# A nanobody against an addiction module antitoxin, mutation by mutation

A glutamate on a helix of the target, an addiction module antitoxin from Hyphomicrobiales, lay against three residues of the starting nanobody's CDR2 loop. CDR3 and part of the framework covered the neighboring surface. All structures and outcomes here were computed, and none came from an assay.

Target sequence: MDSKLPAVHPGEILREEYLVPFEIDPSQLASTLKVPSEDIDLLIKEATPISAELALKLAKYFRTSPEFWMHMQASYDLKTQAAAMKAELDKIPEIEAA

Starting nanobody: QVQLVESGGGLVQPGGSLRLSCAASGFTFSLAVMTWVRQAPGKGPEWIATIWPRGFALYDDSTKGRFTISRDNAKNTLYLQMTSLKPEDTALYYCAKLKGDGFGFSEESLEYRGPGTQVTVSS

Computed backbone of the complex, before any changes:
């Protein structure tokens, strides 16, 4: 069950849970946060991870915690990477008990 | 005191429909990430769907297109509309609140859960 919990990119949440319901253009958000518009564009395309700087600005603006964004990114990375490298991980031995 | 109370389960024929409800209290429901989980006898829990405060939702592939998660933040109520029910949908269905901001790698992401409502799909 745990491995079936969704892998959700922060860009998807920003786009679908925040920008769409608040009717905010990505360029408008970039201007408000004083970040390059490309940073927002790449994030909502799910093409880049969220940075801590952007997480802090989004948290301030949308009244979330910064951890909301950073934990989501960490969970996404772990879920997607674990799937991608399962065969490699299976070859790593566990440390032996003393 | 956090409470999650499910209702709306019952016996239904294959192809039928049911709408489950989950009444929530003791926390700020409108800010919570909520999920539906089911558990059939002798099986582990199975994630069905998760919904974010403003209505973004994700579904497990096995029920996508047949089940719809929704919420009414004014009534502190979570819903699961089930259609085209099959015998393999027979399970205990419970709602759960995810921890904190609603993301985690494991089962420990569920902070609170209800006792569940039984759904039985049988001829």
């Amino acid at each position: 069950m745990d491995s079936k919990l969704p892998a959700v990119h922060p860009g998807e949440i920003l786009r679908e849970e925040y920008l769409v319901p608040f009717e905010i253009d990505p360029s408008q958000l970039a201007s408000t946060l004083k970040v390059p518009s490309e940073d927002i564009d790449l994030l909502i395309k799910e093409a880049t991870p969220i940075s801590a700087e952007l997480a802090l600005k989004l948290a301030k603006y949308f009244r979330t915690s910064p951890e909301f964004w950073m934990h989501m990114q960490a969970s996404y990375d772990l879920k997607t990477q674990a799937a991608a490298m399962k065969a490699e991980l299976d070859k790593i031995p566990e440390i032996e008990a003393a | 005191q956090v409470q999650l109370v499910e209702s709306g389960g019952g016996l239904v024929q294959p192809g039928g429909s049911l709408r489950l409800s989950c009444a929530a209290s003791g926390f700020t429901f409108s800010l919570a990430v909520m999920t539906w989980v089911r558990q059939a006898p002798g099986k582990g829990p199975e994630w069905i769907a998760t919904i974010w405060p403003r209505g973004f939702a994700l579904y497990d592939d096995s029920t996508k297109g047949r089940f719809t998660i929704s919420r009414d933040n004014a009534k502190n109520t979570l819903y699961l509309q089930m259609t085209s029910l099959k015998p393999e949908d027979t399970a205990l269905y419970y709602c759960a609140k995810l921890k904190g901001d609603g993301f985690g790698f494991s089962e420990e992401s569920l902070e609170y859960r209800g006792p569940g409502t039984q759904v039985t799909v049988s001829s």

Numbering is sequential along each chain, with no antibody scheme, which makes that glutamate E17. All mutations were in the binder.

## F56Y and F105L

F56 in CDR2 rested against target E12, I13, E16 and E17, while F105 in CDR3 only grazed target D2 and L78. Together, the mutations were predicted to stabilize the complex, and this mutant became the running best.

Y56 kept the ring's contacts and added a hydrogen bond to target E12. L105 settled onto the nonpolar target residues L5, P6 and V8, with a backbone hydrogen bond to K79. Either change could have supplied the gain.

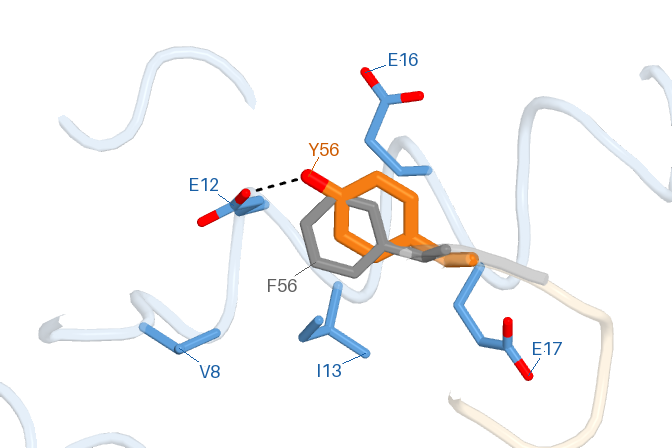
F56Y near target E12, I13, E16 and E17, with the old side chain gray, the new one orange and target residues blue. Only one of the repeated predictions is pictured each time, with dashes for its possible hydrogen bonds; a bond that most other predictions lack is treated as absent in the text.

## Y56W and L105I

Y56 bonded to target E12 and touched I13, and L105 covered the nonpolar patch. Modeling suggested that the binder lost affinity with these replacements.

W56 kept the bond but lost I13, and I105 reached only target L5. Binder R54 also lost its salt bridge to E17. Both replacements preserved the general chemistry, so shape probably mattered.

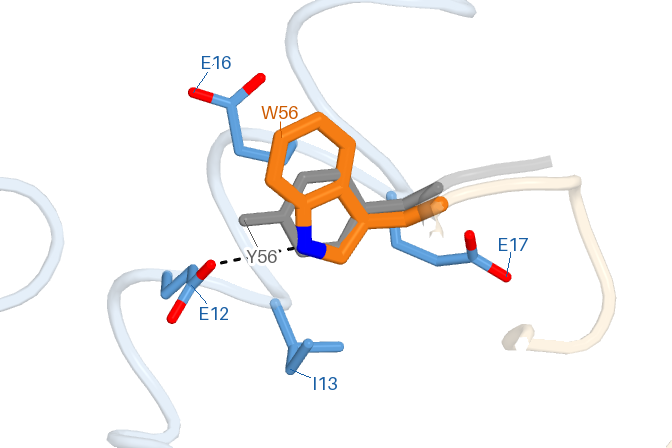
Y56W beside target E12, I13, E16 and E17.

## W52G and P53H

In CDR2, W52 lay across target V8, I13 and E17, and P53 just brushed E17. Predicted binding came out weaker than for the running best.

G52 made a backbone hydrogen bond to E17 and H53 bonded to target Y18, but R54's salt bridge disappeared. The new polar contacts may have been poor compensation for a large ring's packing.

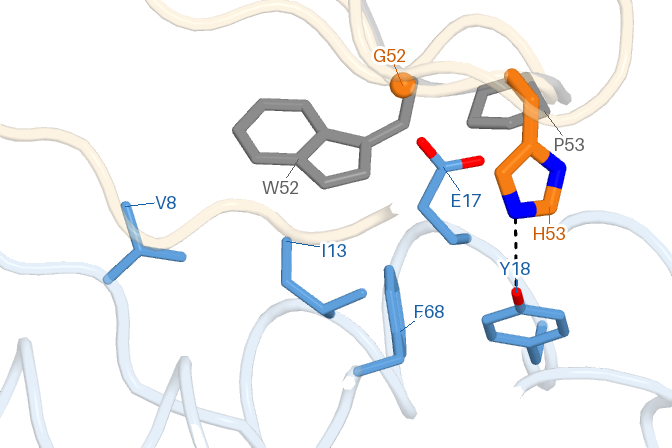
W52G and P53H among target V8, I13, E17 and Y18.

## F103W

F103 in CDR3 leaned on target H71 and M72. The computed consequence of enlarging it was roughly preserved binding, and the mutation was not kept.

W103 only skimmed target S75. L105 lost its contacts with target P6 and K79, while binder S106 gained a backbone hydrogen bond to target D2. The packing at 103 appeared dispensable.

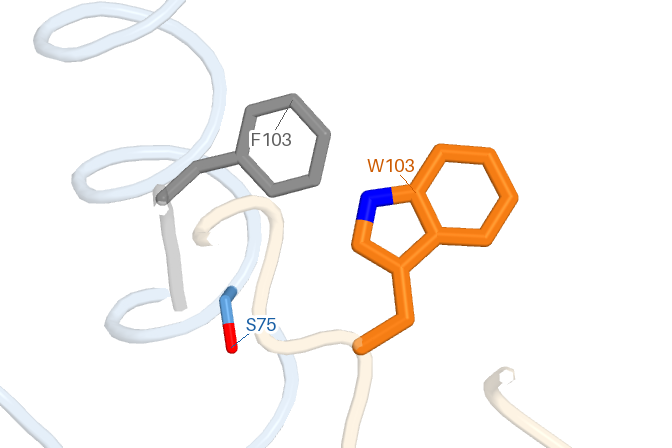
F103W near target S75, with the old binder laid onto the new pose.

## W52L

The tryptophan covering target V8, I13 and E17 was changed alone to leucine. The predicted outcome for binding was a decline.

L52 held I13 and E17 but fell short of V8. R54's salt bridge and L105's contact with target P6 also went. This mutant isolated the value of W52, whose broad ring probably filled space that leucine could not.

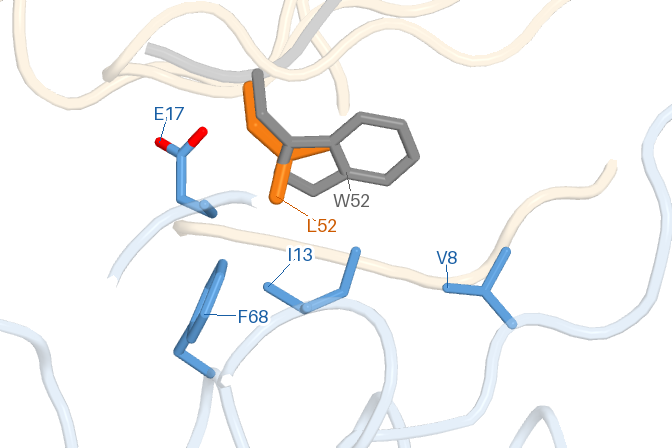
W52L against target V8, I13, E17 and F68.

## D101I and L105W

D101 in CDR3 hydrogen-bonded to the side chain and backbone of target S65 and touched F68. L105 sat on target L5, P6 and V8. The pair destabilized the modeled complex.

I101, whose side chain cannot hydrogen-bond, found no stable contact. W105 traded packing against target P6 for K79, and framework P45 left target M1. Losing the S65 bonds was a plausible cost, though it was not isolated.

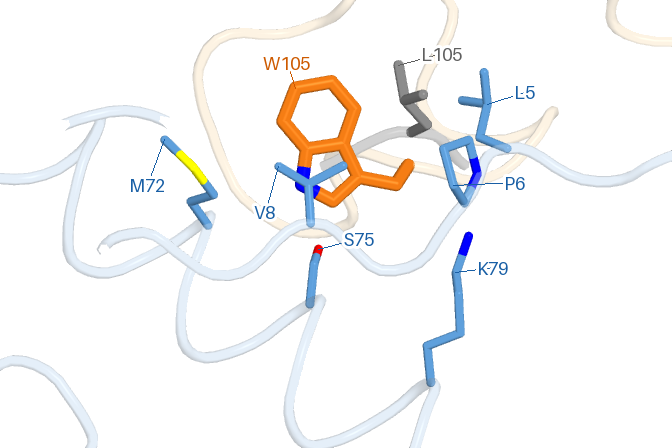
L105W near target L5, P6, V8 and K79.

## W52R and R54N

W52 covered target V8 and I13, while R54 paired with E17 and lay against target Y18 and F22. Modeling suggested a large loss of affinity.

The mutant could not be placed reliably on the target, leaving no contacts to interpret. A charge facing nonpolar residues may have contributed.

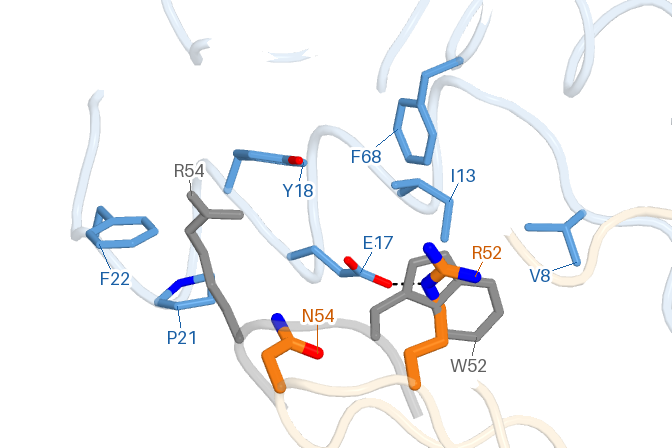
W52R and R54N with target V8, I13, E17, Y18 and F22.

## W52I and F103K

These mutations removed two rings, one on target V8, I13 and E17, the other on target H71 and M72. Computed binding came out far weaker than for the running best.

Again no trustworthy arrangement emerged. The result fitted a need for tryptophan at 52, although the lysine's share remained unknown.

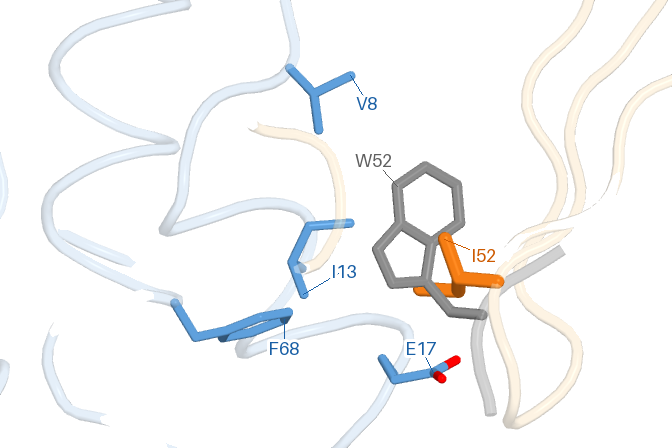
W52I with target V8, I13, E17 and F68.

## R54H

R54 formed a salt bridge with target E17, hydrogen-bonded to Y18 and touched F22. The predicted consequence of histidine was strengthened binding, making this mutant the running best.

H54 kept the packing and replaced the salt bridge with a hydrogen bond to E17. Binder G55 added a backbone hydrogen bond to the same glutamate. A compact ring may have suited the aromatic neighbors and let the loop sit more snugly.

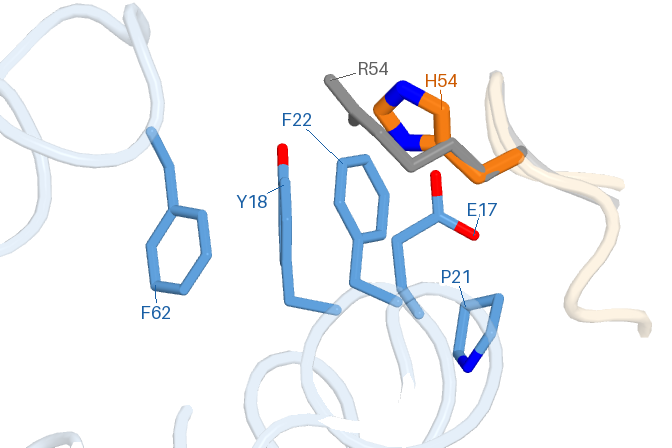
R54H beside target E17, Y18, P21 and F22.

## F103D

F103, by then resting only on target H71, became aspartate. The expected outcome for binding was essentially no change, and phenylalanine stayed.

D103 still touched H71 and also hydrogen-bonded to it. A position that accepted both a larger ring and a small acid probably contributed little.

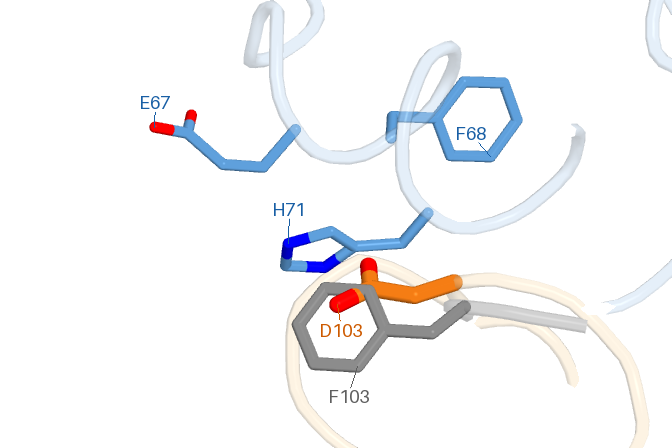
F103D near target E67, F68 and H71.

## H54N and S106R

H54 engaged target E17, Y18 and F22, whereas S106 in CDR3 scarcely reached target L5. The mutations were predicted to destabilize the complex severely.

No dependable structure was available to explain why. Both mutants carrying N54 fared very poorly, but each had a second mutation, so asparagine remained only a suspect.

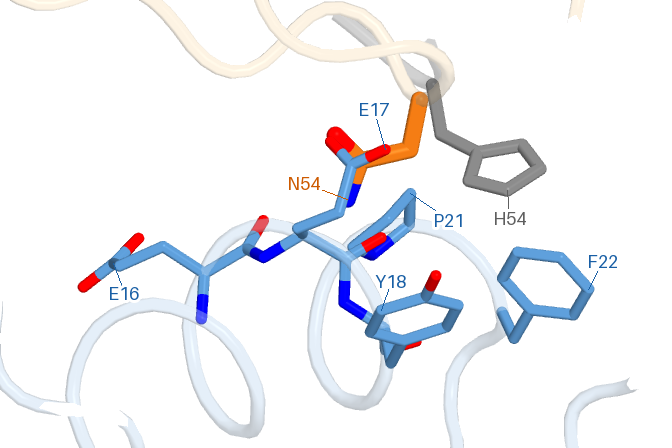
H54N laid onto the earlier design's pose, near target E17, Y18 and F22.

## Y56F and L105F

Y56, bonded to target E12, and L105, on target L5, P6 and V8, reverted to their starting identities. Modeling suggested that the binder lost affinity.

Without a hydroxyl, F56 lost the E12 bond, and F105 made only glancing contacts. W52 also lost target V8, and D101 lost a bond to target S65. This supported the Y56 and L105 pair without separating their contributions.

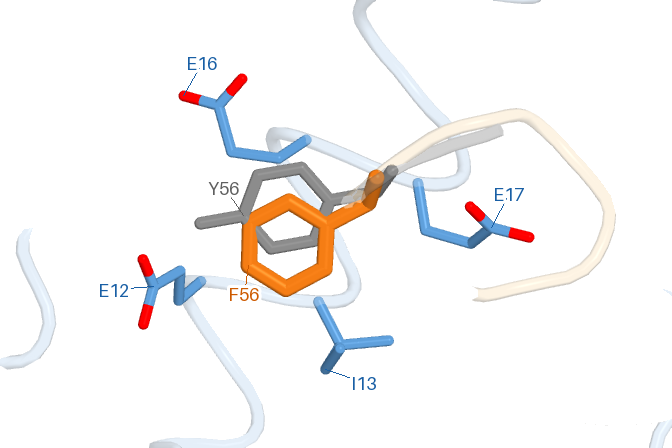
Y56F beside target E12, I13, E16 and E17.

## H54R and G55T

H54 and the backbone of G55 both hydrogen-bonded to target E17. With these mutations, modeled binding came out weaker than for the running best.

Both backbone bonds survived, but the R54 side chain made neither a hydrogen bond nor a salt bridge to E17. That loss, or strain from threonine replacing a flexible glycine, could have been responsible.

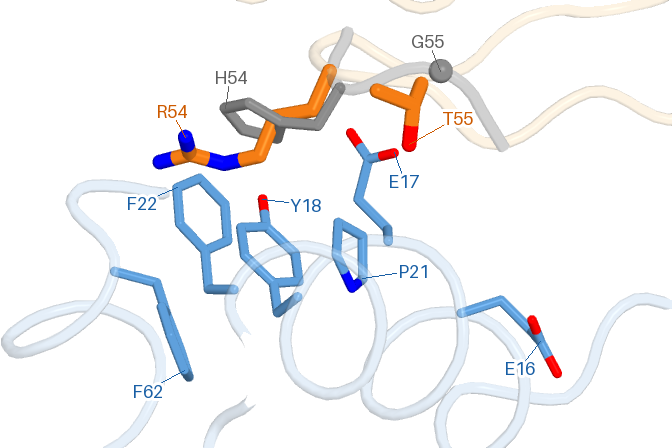
H54R and G55T near target E16, E17, Y18 and F22.

## Y56F and L105Y

Y56 supplied the bond to target E12, and L105 occupied the nonpolar patch. The computed consequence of replacing both was greatly weakened binding.

The binder shifted, with Y105 lying against target L78, K79 and A82. F56 lacked the E12 bond, W52 left target V8 and I13, and D101 lost a bond to target S65. Only a hydroxyl at 105 distinguished this mutant from Y56F with L105F, suggesting that it caused the extra damage.

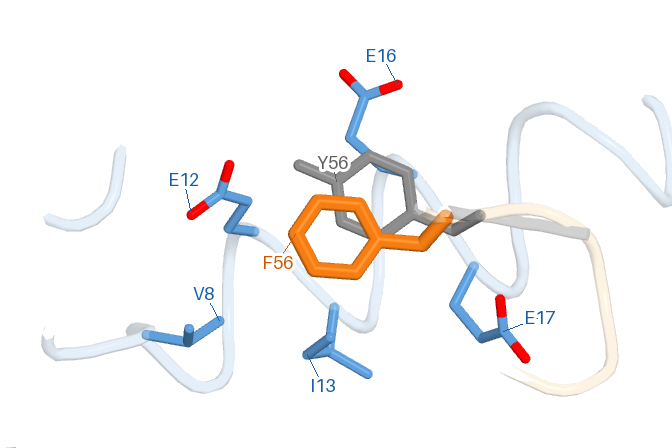
Y56F among target V8, E12, I13, E16 and E17.

## P53A and L98I

P53 lightly touched target E17, and L98 in CDR3 had no lasting target contact. The predicted outcome for binding was an improvement, and both mutations entered the running best.

A53 made a backbone hydrogen bond to E17, plausibly because alanine has the amide hydrogen that proline lacks. F103 gained target E67, although H54 lost its side-chain bond to E17 and L105 lost target L5. I98 stayed off the target but might have helped indirectly.

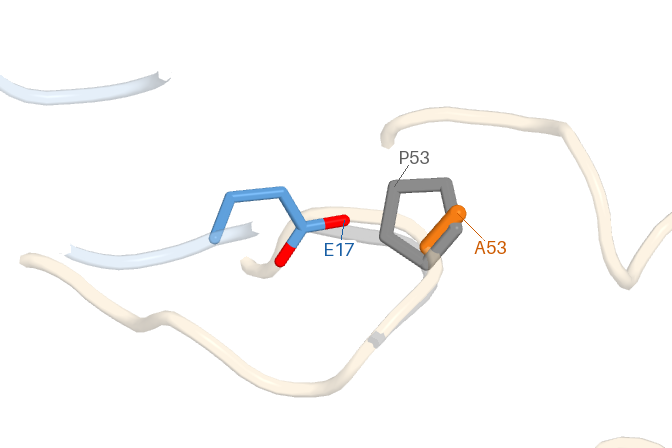
P53A beside target E17.

## H54R and L105F

H54 lay against target E17, Y18 and F22, and L105 against target P6 and V8. Restoring the starting residues destabilized the predicted complex.

R54 regained its salt bridge and Y18 bond, and F105 covered target L5, P6 and V8, so the local contacts did not explain the decline. The cost may have arisen elsewhere, as D101 lost target F68 and F103 lost target E67 and H71.

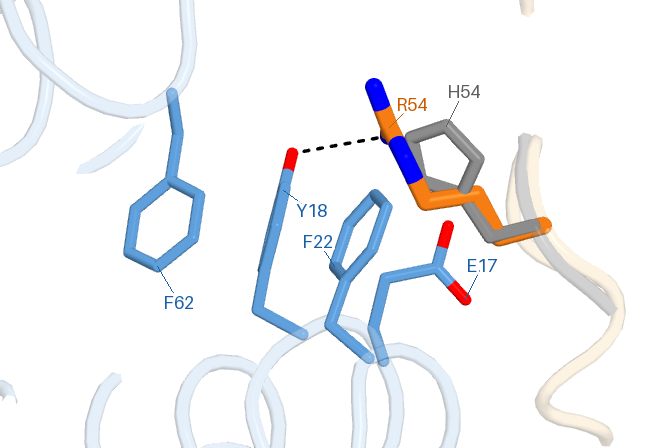
H54R with target E17, Y18, F22 and F62.

## G102N and S106Y

In CDR3, G102 grazed target F68 and M72, and S106 grazed target D2 and L5. Modeling suggested that enlarging both cost the binder affinity, so neither mutation was kept.

N102 made little contact, while Y106 reached target S75, L78 and K79, and H54 recovered its side-chain bond to E17. Losses perhaps outweighed these gains: D101's bond to the target S65 backbone, W47's contact with target M1 and F103's with target E67.

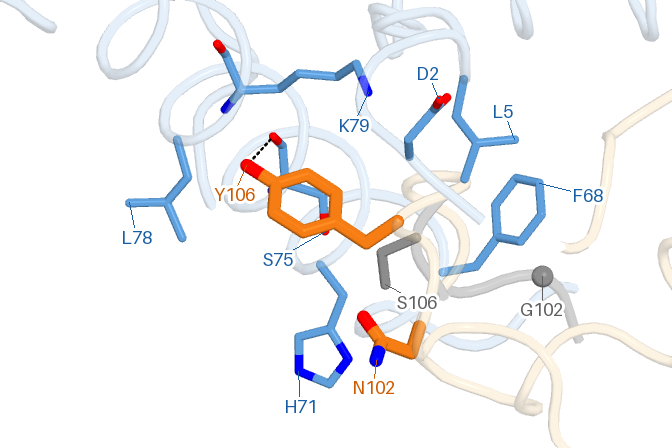
G102N and S106Y near target F68, H71, S75, L78 and K79.

## The final design and what the target favored

The overall best carried P53A, R54H, F56Y, L98I and F105L. It was predicted to bind far better than the start, with a confidently modeled interface.

Final nanobody: QVQLVESGGGLVQPGGSLRLSCAASGFTFSLAVMTWVRQAPGKGPEWIATIWAHGYALYDDSTKGRFTISRDNAKNTLYLQMTSLKPEDTALYYCAKIKGDGFGLSEESLEYRGPGTQVTVSS

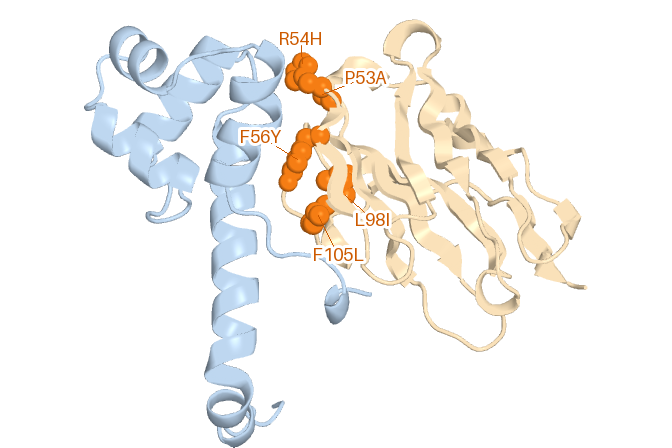
The whole final complex, with the target pale blue, the binder pale orange and side chains that differ from the start as orange spheres.

The predictions favored a CDR2 that held target E17 through backbone hydrogen bonds from positions 53 to 56, with small residues at 53 and 55. Around these, they favored tryptophan at 52 over target V8 and I13, histidine at 54 against target Y18 and F22, and tyrosine at 56 bonding to target E12. In CDR3, the best designs had aspartate at 101 for target S65 and leucine at 105 for target P6 and V8, while framework residues, including W47, covered the target's N-terminus. Of these preferences, only those at 52 and 54 rested on single mutations.

Position 103 tolerated very different side chains. The predictions argued against shrinking W52 or choosing arginine at 54 merely for its salt bridge and, less certainly, against asparagine at 54, aromatic rings at 105 and bulky residues at 106.